Mutations in a minibinder against a flagellar brake protein

The target is a flagellar brake protein from Betaproteobacteria, or possibly one domain of it.

Target sequence: MTAPRIAHGVTLDLQFSHLDPARRMRARLIGLYEGQGLIVTAPLEGRQPGLVREGDELVARYIAGRNICAFQVRVLRVATLPYRHVHLSYPERIEETAVRDAERVSVDIPAQIRPAPDAEAVSATISDLSATGAMIRSPVSLGATDAEVTLEFEASFGGQPQTLQVGAIVRNERTASLPDGSQQFLHGVRFKQLEAQQEMFLRGFVFETIALGRS

Starting binder sequence: MKKKINEKEIEKMLEKQYKLMEKLIKEVSKKDPERGKILGRLFNLFAEFIEKDPKVFKKLKKKEQKEDVNFFIFFEKFLKKLLKKLKKKKKKK

Predicted starting complex, target first:
Amino acid sequence: MTAPRIAHGVTLDLQFSHLDPARRMRARLIGLYEGQGLIVTAPLEGRQPGLVREGDELVARYIAGRNICAFQVRVLRVATLPYRHVHLSYPERIEETAVRDAERVSVDIPAQIRPAPDAEAVSATISDLSATGAMIRSPVSLGATDAEVTLEFEASFGGQPQTLQVGAIVRNERTASLPDGSQQFLHGVRFKQLEAQQEMFLRGFVFETIALGRS
Amino acid sequence: MKKKINEKEIEKMLEKQYKLMEKLIKEVSKKDPERGKILGRLFNLFAEFIEKDPKVFKKLKKKEQKEDVNFFIFFEKFLKKLLKKLKKKKKKK
């Protein structure tokens, strides 16, 4: 049994059941007593008190570096003195999952791709998009693996069109023959250094697309 | 004369957005539990993007110029419209 790698003050995302993914509470780790339990602040559901009871079984999640860490706990006691706090069972096991996985949605978005800073833009189509990358159909090769390109495309989210210009790294290349004998290139790319607003836009776009079932 | 948005107003905007996203996930989960799970994961990543690091959180507050605040207001309206669509889409079938 390894000592937990849970830092003081870390925010824990608490969930009653994975069958109700919308219902989440947050608490901060006050401390731990190894082998006995965790002590957290009173859980909040937004700004309101999150209602927990002794015996409730929860999944707790937190971020450590590039991983989401998750573990199962049981509510041992809800205390009100000297202030509200909650005792949780000590986790037997902490599961780690890489945070890199991003949901992809099918799209058909015209894009301008610049294979190098001084190159002319190539007209292509984004066929698949996530917050971290895209699949591009292009009439010409955009470069070998690890080539750097710039994408410019317009996407609407909530009825608001936005033009995004982002750098990306080519992850792969495939070719396919078209009926007229010409070639089509398929490139998976991963975005570089998104600005916060660009990332929020992409996440909102993917959220909207999935929520409406448009994939 | 330019009015600055304070931290309390930003926190209220985020809280409203979180509540709307939770309602949206609930509505989607009623029709399609698998899509609800996906949206739940996206919500977790969104929340962690905002709250993962207090320095990032302070940076967003400092950077919340009129344009950034206008985006949050737009996002809230978008979530409300989307929620309304999801509730009415149930009646169309």
């Amino acid at each position: 049994m390894t000592a937990p790698r849970i830092a003081h003050g870390v925010t824990l995302d608490l969930q009653f059941s994975h069958l109700d993914p919308a219902r989440r509470m947050r608490a901060r780790l006050i401390g731990l007593y190894e082998g006995q339990g965790l002590i957290v602040t009173a859980p909040l559901e937004g700004r309101q008190p999150g209602l927990v009871r002794e015996g409730d079984e929860l999944v707790a999640r937190y971020i450590a570096g590039r991983n989401i860490c998750a573990f199962q706990v049981r509510v041992l006691r809800v205390a009100t003195l000297p202030y509200r706090h909650v005792h949780l069972s000590y986790p037997e096991r902490i599961e780690e999952t890489a945070v890199r996985d991003a949901e992809r949605v099918s799209v058909d978005i015209p894009a301008q791709i610049r294979p190098a800073p001084d190159a002319e833009a190539v007209s292509a189509t984004i066929s698949d998009l996530s917050a971290t990358g895209a699949m591009i159909r292009s009439p010409v090769s955009l470069g070998a693996t690890d080539a750097e390109v710039t994408l410019e495309f317009e996407a609407s989210f909530g009825g608001q069109p936005q033009t995004l210009q982002v750098g990306a790294i080519v992850r792969n290349e495939r070719t396919a023959s078209l009926p007229d004998g010409s070639q089509q290139f398929l490139h998976g790319v991963r975005f570089k250094q998104l600005e916060a607003q660009q990332e929020m836009f992409l996440r909102g776009f993917v959220f909207e697309t999935i929520a409406l079932g448009r994939s | 004369m330019k009015k600055k948005i304070n931290e309390k107003e930003i926190e209220k905007m985020l809280e409203k957005q979180y509540k709307l996203m939770e309602k949206l996930i609930k509505e989607v989960s009623k029709k399609d539990p698998e899509r609800g799970k996906i949206l739940g994961r996206l919500f977790n990543l969104f929340a962690e993007f905002i709250e993962k690091d207090p320095k990032v959180f302070k940076k967003l507050k400092k950077k919340e110029q009129k344009e950034d605040v206008n985006f949050f207001i737009f996002f809230e309206k978008f979530l409300k419209k989307l929620l309304k669509k999801l509730k009415k889409k149930k009646k169309k079938k």

All structures and effects on binding described here are inferred by computation, and none has been measured.

The first variant carries p.Glu48Asp in the binder's second helix, where the glutamate rests against target Ile63. It ranks about level with the starting design, which remains the running best. The shorter aspartate still reaches target Ile63 and forms a salt bridge with target Arg24, but it also sits near the negative charge of target Asp13. The attraction and repulsion may roughly cancel.

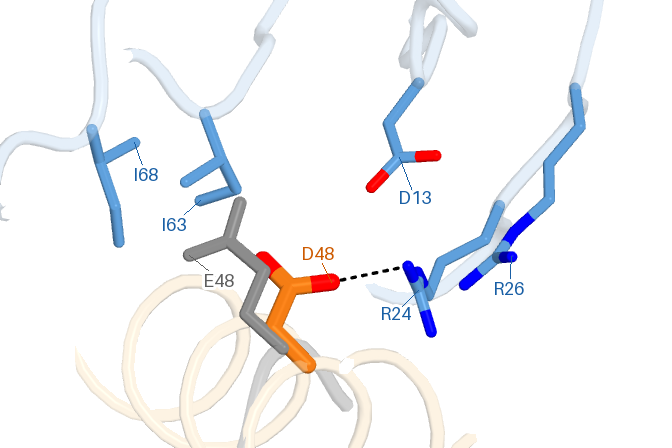
The p.Glu48Asp site with target Asp13, Arg24 and Ile63, showing the old side chain in gray, the new one in orange and target residues in blue. Here and below, any dashes link polar atoms that lie close in one sampled model; the description keeps to bonds found in a majority of the models.

In the first helix, p.Met21Tyr replaces a methionine that lies against target Phe207. The mutation is predicted to diminish binding. The model cannot place this variant with confidence, so its contacts are unknown. A flexible methionine may fit around the target's ring more easily than a rigid tyrosine does.

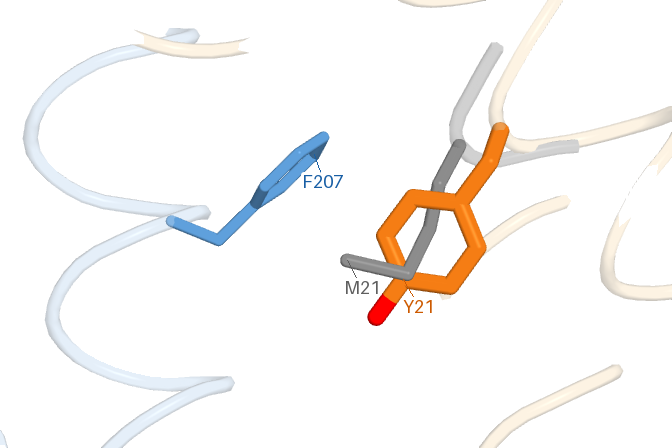
Binder mutation p.Met21Tyr beside target Phe207.

The mutation p.Phe43Val removes a second-helix ring that leans on target Arg24. Predicted binding is essentially unchanged. The valine only grazes target Phe207, and binder Met21 loses its contact with that same residue. The ring's contact with the arginine therefore seems dispensable.

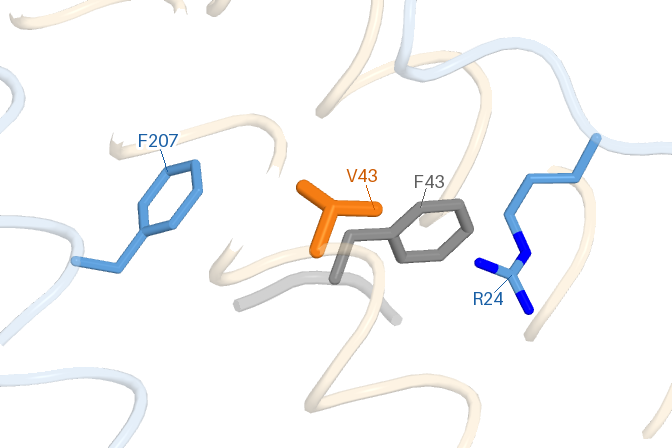
Binder mutation p.Phe43Val with target Arg24 and Phe207.

With p.Ile25Ala, the first helix loses most of a side chain that lightly brushes target Ala22. This variant ranks worse than the running best and has no reliable modelled position on the target. So faint a contact hardly explains the result, and the isoleucine may instead help support the binder's own fold.

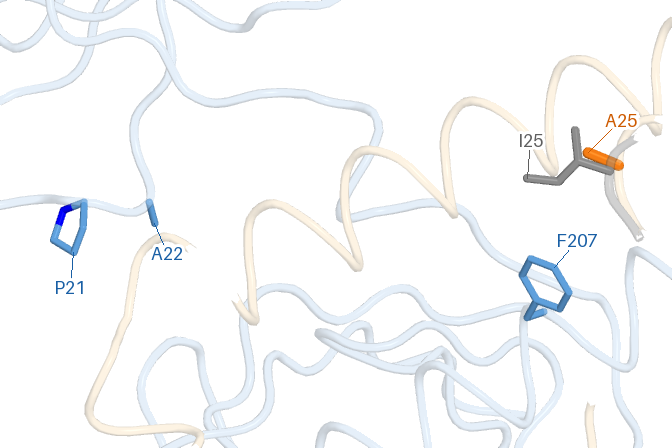
Binder mutation p.Ile25Ala near target Pro21, Ala22 and Phe207.

Next, p.Arg35Leu replaces a second-helix arginine that hydrogen bonds to the backbone of target Ile210 and lies against target Gly213. The variant is predicted to bind far more weakly, and its placement is uncertain. Backbone carbonyls near the end of a helix, as here on the target, are often free to accept hydrogen bonds. A leucine side chain cannot donate one, so the mutation probably removes an anchor.

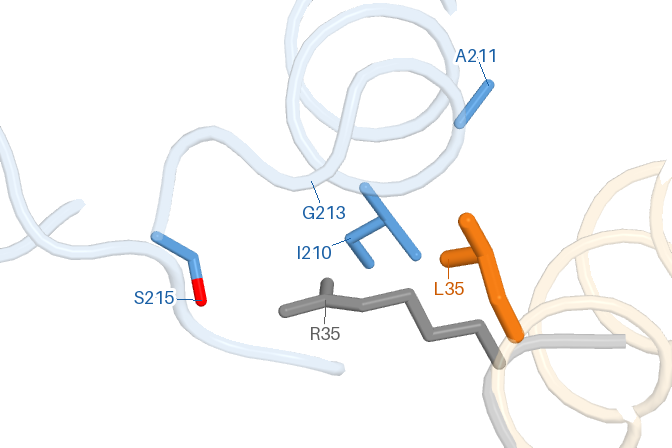
The p.Arg35Leu variant laid onto the earlier design's pose, with target Ile210, Ala211 and Gly213.

One turn along, p.Leu39Phe changes a leucine nestled among target Phe207, Ile210 and Ala211. It comes out far behind in the prediction. No dependable arrangement of the complex emerges. Since both side chains are hydrophobic, shape is the likely problem: a broad, flat ring may not fit the space that leucine fills.

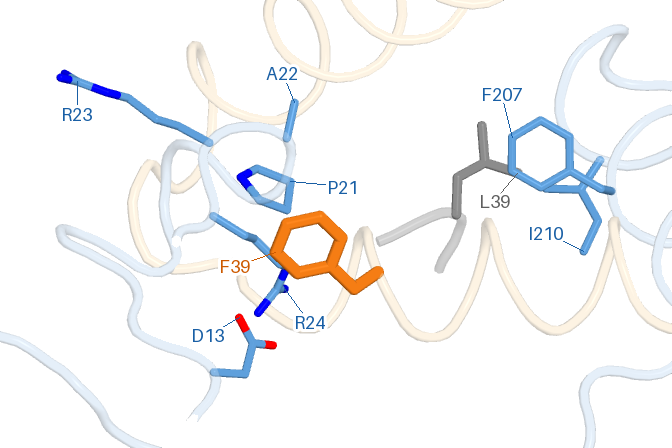
The p.Leu39Phe variant laid onto the earlier design's pose, with target residues including Arg24, Phe207 and Ile210.

In the fourth helix, p.Phe75Leu replaces a ring that meets target Phe157. By the model, this variant is less likely to bind than the running best. Its position on the target is unresolved, but the contact between the two rings may help hold the starting design in place.

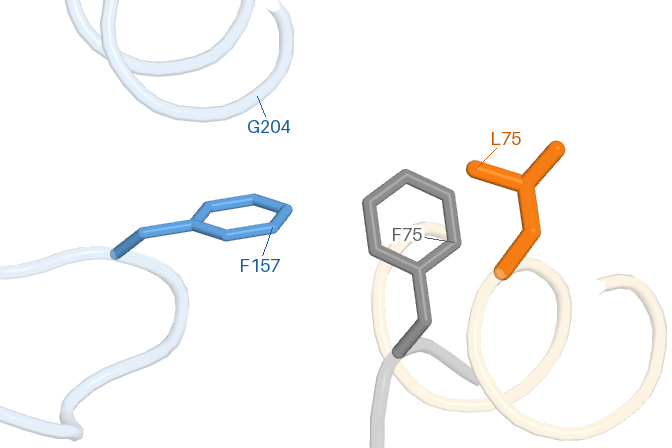
Binder mutation p.Phe75Leu with target Phe157 and Gly204.

Nearby, p.Phe78Tyr adds a hydroxyl to a ring that contacts target Phe157, Gly158 and Glu208. The variant ranks worse, and the model offers no trustworthy set of new contacts. The hydroxyl may be crowded or poorly solvated where the plain ring fits.

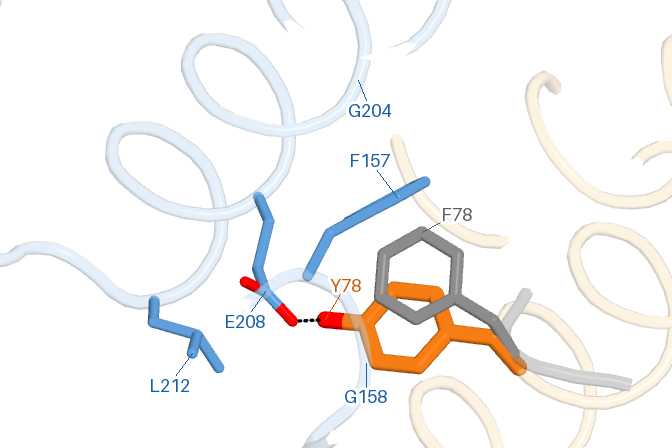
Binder mutation p.Phe78Tyr among target Phe157, Gly158 and Glu208.

The mutation p.Phe71Tyr makes the same chemical change to a fourth-helix ring that touches target Phe157 and Met200. The prediction hardly moves, and the starting design stays the running best. Tyrosine keeps the contact with target Met200 but not with target Phe157, suggesting that this position has some room to adjust.

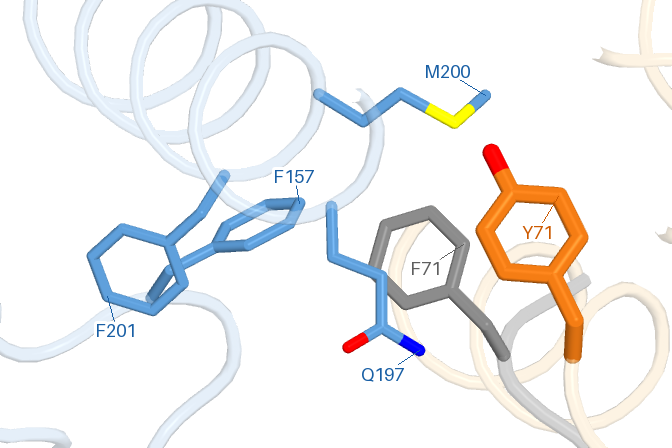
Binder mutation p.Phe71Tyr with target Phe157, Gln197, Met200 and Phe201.

Back in the second helix, p.Leu45Gly removes a side chain that skims target Ile68, Val99, Asp101 and Arg203. This is predicted to boost binding, and the variant becomes the running best. Glycine retains only a faint contact with target Arg203, while binder Leu42 gains one with target Ile210. Glycine usually destabilizes a helix, so the benefit may come from clearing bulk and letting the helix seat better.

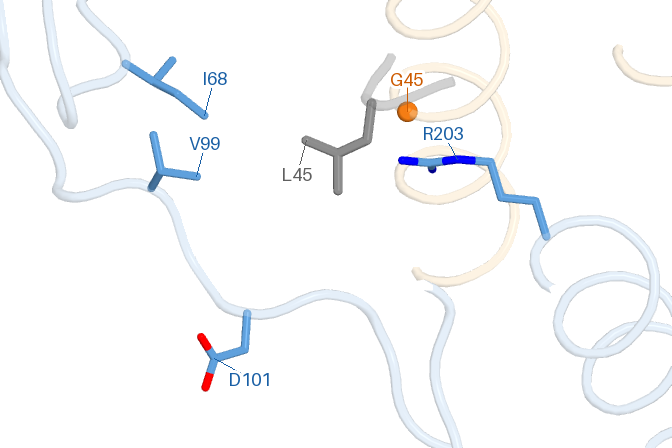
Binder mutation p.Leu45Gly with target Ile68, Val99, Asp101 and Arg203.

With p.Leu45Gly carried forward, p.Ile25Tyr alters a first-helix residue that now has no consistent contact with the target. The variant comes out behind in the prediction. Tyrosine finds no lasting partner either, and binder Phe72 loses its contact with target Met200. As both alanine and tyrosine fare worse here, isoleucine's size and shape may matter for how the binder's helices fit together.

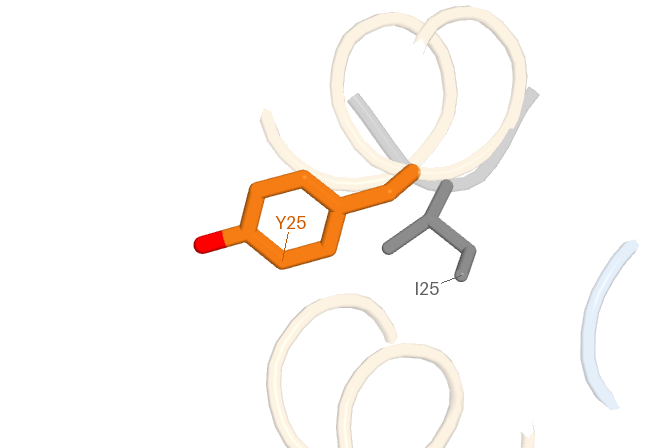
The p.Ile25Tyr site, with the old binder laid onto the new pose and no target residue near enough to draw.

In a binder loop, p.Glu67Ala replaces a glutamate at the edge of contact with target Gln197. The variant ranks about the same as the running best and is not kept. Alanine makes a similarly marginal contact, so the charge seems to contribute little.

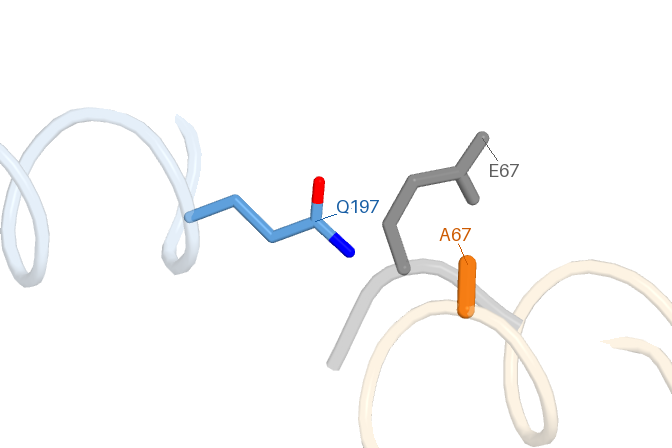
The p.Glu67Ala site with target Gln197, the old binder laid onto the new pose.

The mutation p.Phe49His changes a second-helix ring that spreads across target Ala196, Glu199, Met200 and Arg203. The variant is predicted to bind more weakly. Histidine touches and hydrogen bonds to target Glu199 but gives up the other contacts, and binder Leu42 no longer reaches target Ile210. The new polar bond apparently does not repay the loss of broad nonpolar contact.

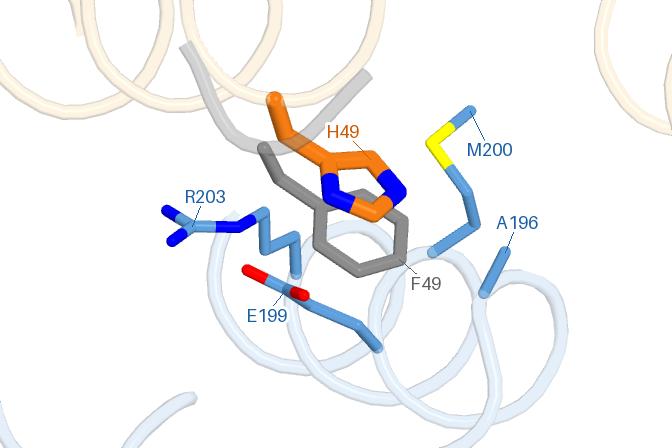
Binder mutation p.Phe49His against target Ala196, Glu199, Met200 and Arg203.

On the same helix, p.Phe43Ala trims a ring that has no persistent target contact in the running best. It ranks better and is carried forward together with p.Leu45Gly. Alanine has no stable target partner either, so the contacts do not explain the gain. Shedding unused bulk may ease the helix's approach, although valine here made no difference in the starting design.

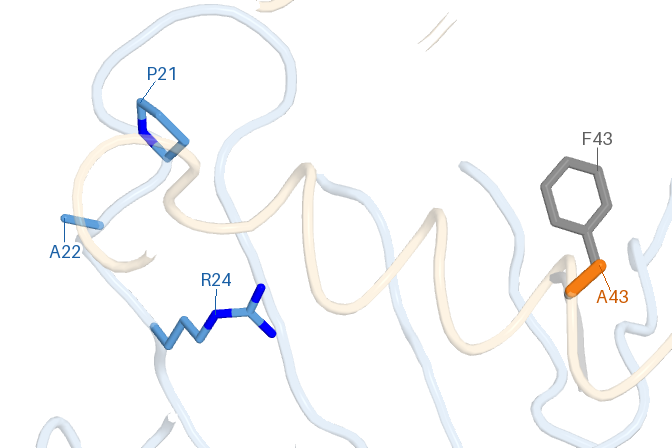
Binder mutation p.Phe43Ala near target Pro21, Ala22 and Arg24.

Next door, p.Leu42Ala shortens a leucine that contacts target Glu103, Val206, Phe207 and Ile210. The variant comes out ahead in the prediction and becomes the running best. Of those partners, alanine keeps only target Glu103, but binder Arg41 now also presses against that glutamate and binder Ala43 reaches target Phe207. A smaller side chain plausibly lets its neighbours move closer, outweighing the contacts it surrenders.

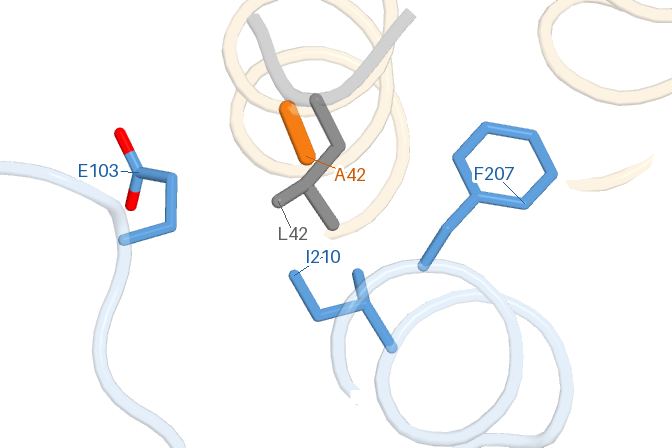
The p.Leu42Ala site with target Glu103, Phe207 and Ile210, the old binder laid onto the new pose.

Near the binder's amino terminus, p.Ile5Leu changes a loop residue with no regular target contact. Predicted binding stays about the same, and the mutation is not adopted. Leucine also makes no sustained contact, as might be expected of a conservative swap outside the interface.

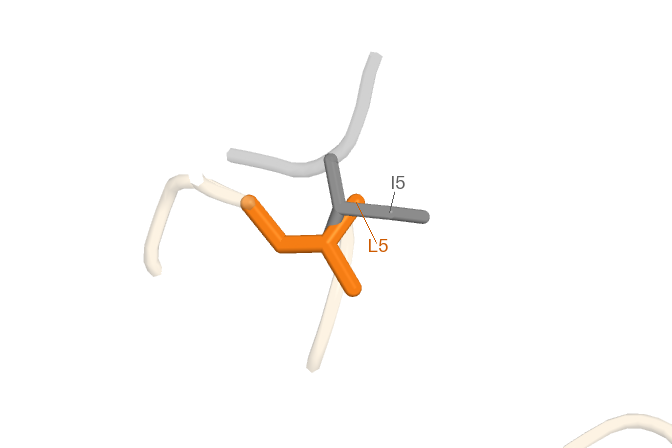
The p.Ile5Leu site, with the old binder laid onto the new pose and no target residue within drawing range.

The mutation p.Phe75Leu is now made in the design carrying the three second-helix changes, where the ring still meets target Phe157. This time the variant ranks about even with the running best, which is retained. Leucine makes no consistent target contact. Since the same mutation ranked worse in the starting design, the reshaped second helix may have made the binder less dependent on this ring.

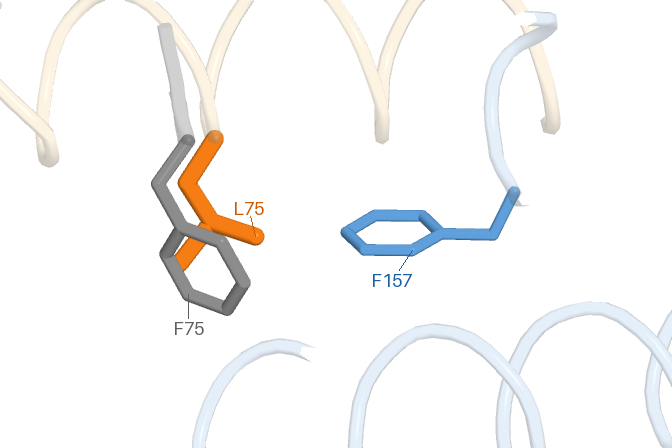
Binder mutation p.Phe75Leu beside target Phe157.

The best design overall is p.Leu42Ala + p.Phe43Ala + p.Leu45Gly. It ranks far better than the starting design, and its interface is predicted with confidence.

Final binder sequence: MKKKINEKEIEKMLEKQYKLMEKLIKEVSKKDPERGKILGRAANGFAEFIEKDPKVFKKLKKKEQKEDVNFFIFFEKFLKKLLKKLKKKKKKK

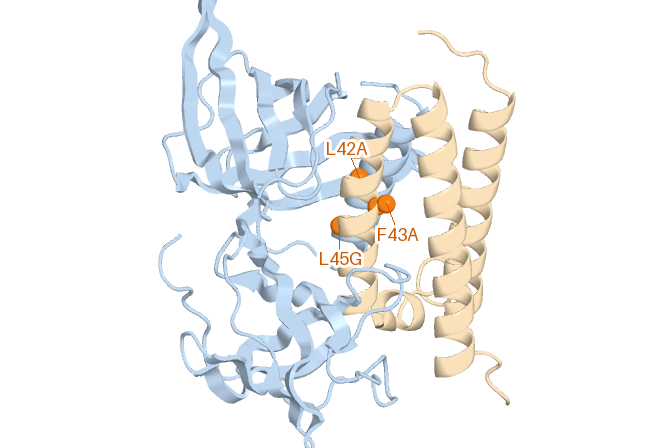
The whole final complex, with the target in pale blue, the binder in pale orange and the side chains that differ from the start as orange spheres.

The predictions favor a binder that covers the target helix from Ala196 to Leu212, along with nearby target Phe157, using mostly nonpolar side chains. The most sensitive binder positions tested are Arg35, which in the final design hydrogen bonds to the backbone of target Ile210 and Ala211, and Leu39, which fits against target Phe207, Ile210 and Ala211. The model also prefers a flexible methionine at binder position 21, phenylalanines at 49 and 78, and isoleucine at 25, the last perhaps for structural reasons. Binder Arg41 pairs with target Glu103, and binder Phe46 and Leu82 lie along the target helix, but their importance is untested.

Around these anchors, the predictions favor small residues at binder positions 42, 43 and 45. The changes tried at binder positions 5, 48, 67 and 71 make little difference, and the ring at 75 appears optional once the second helix is trimmed. The changes to avoid, by the model, are losing the hydrogen bond donor at binder position 35, placing aromatic rings at 21, 25 or 39, cutting 25 back to alanine, and making the rings at 49 or 78 more polar.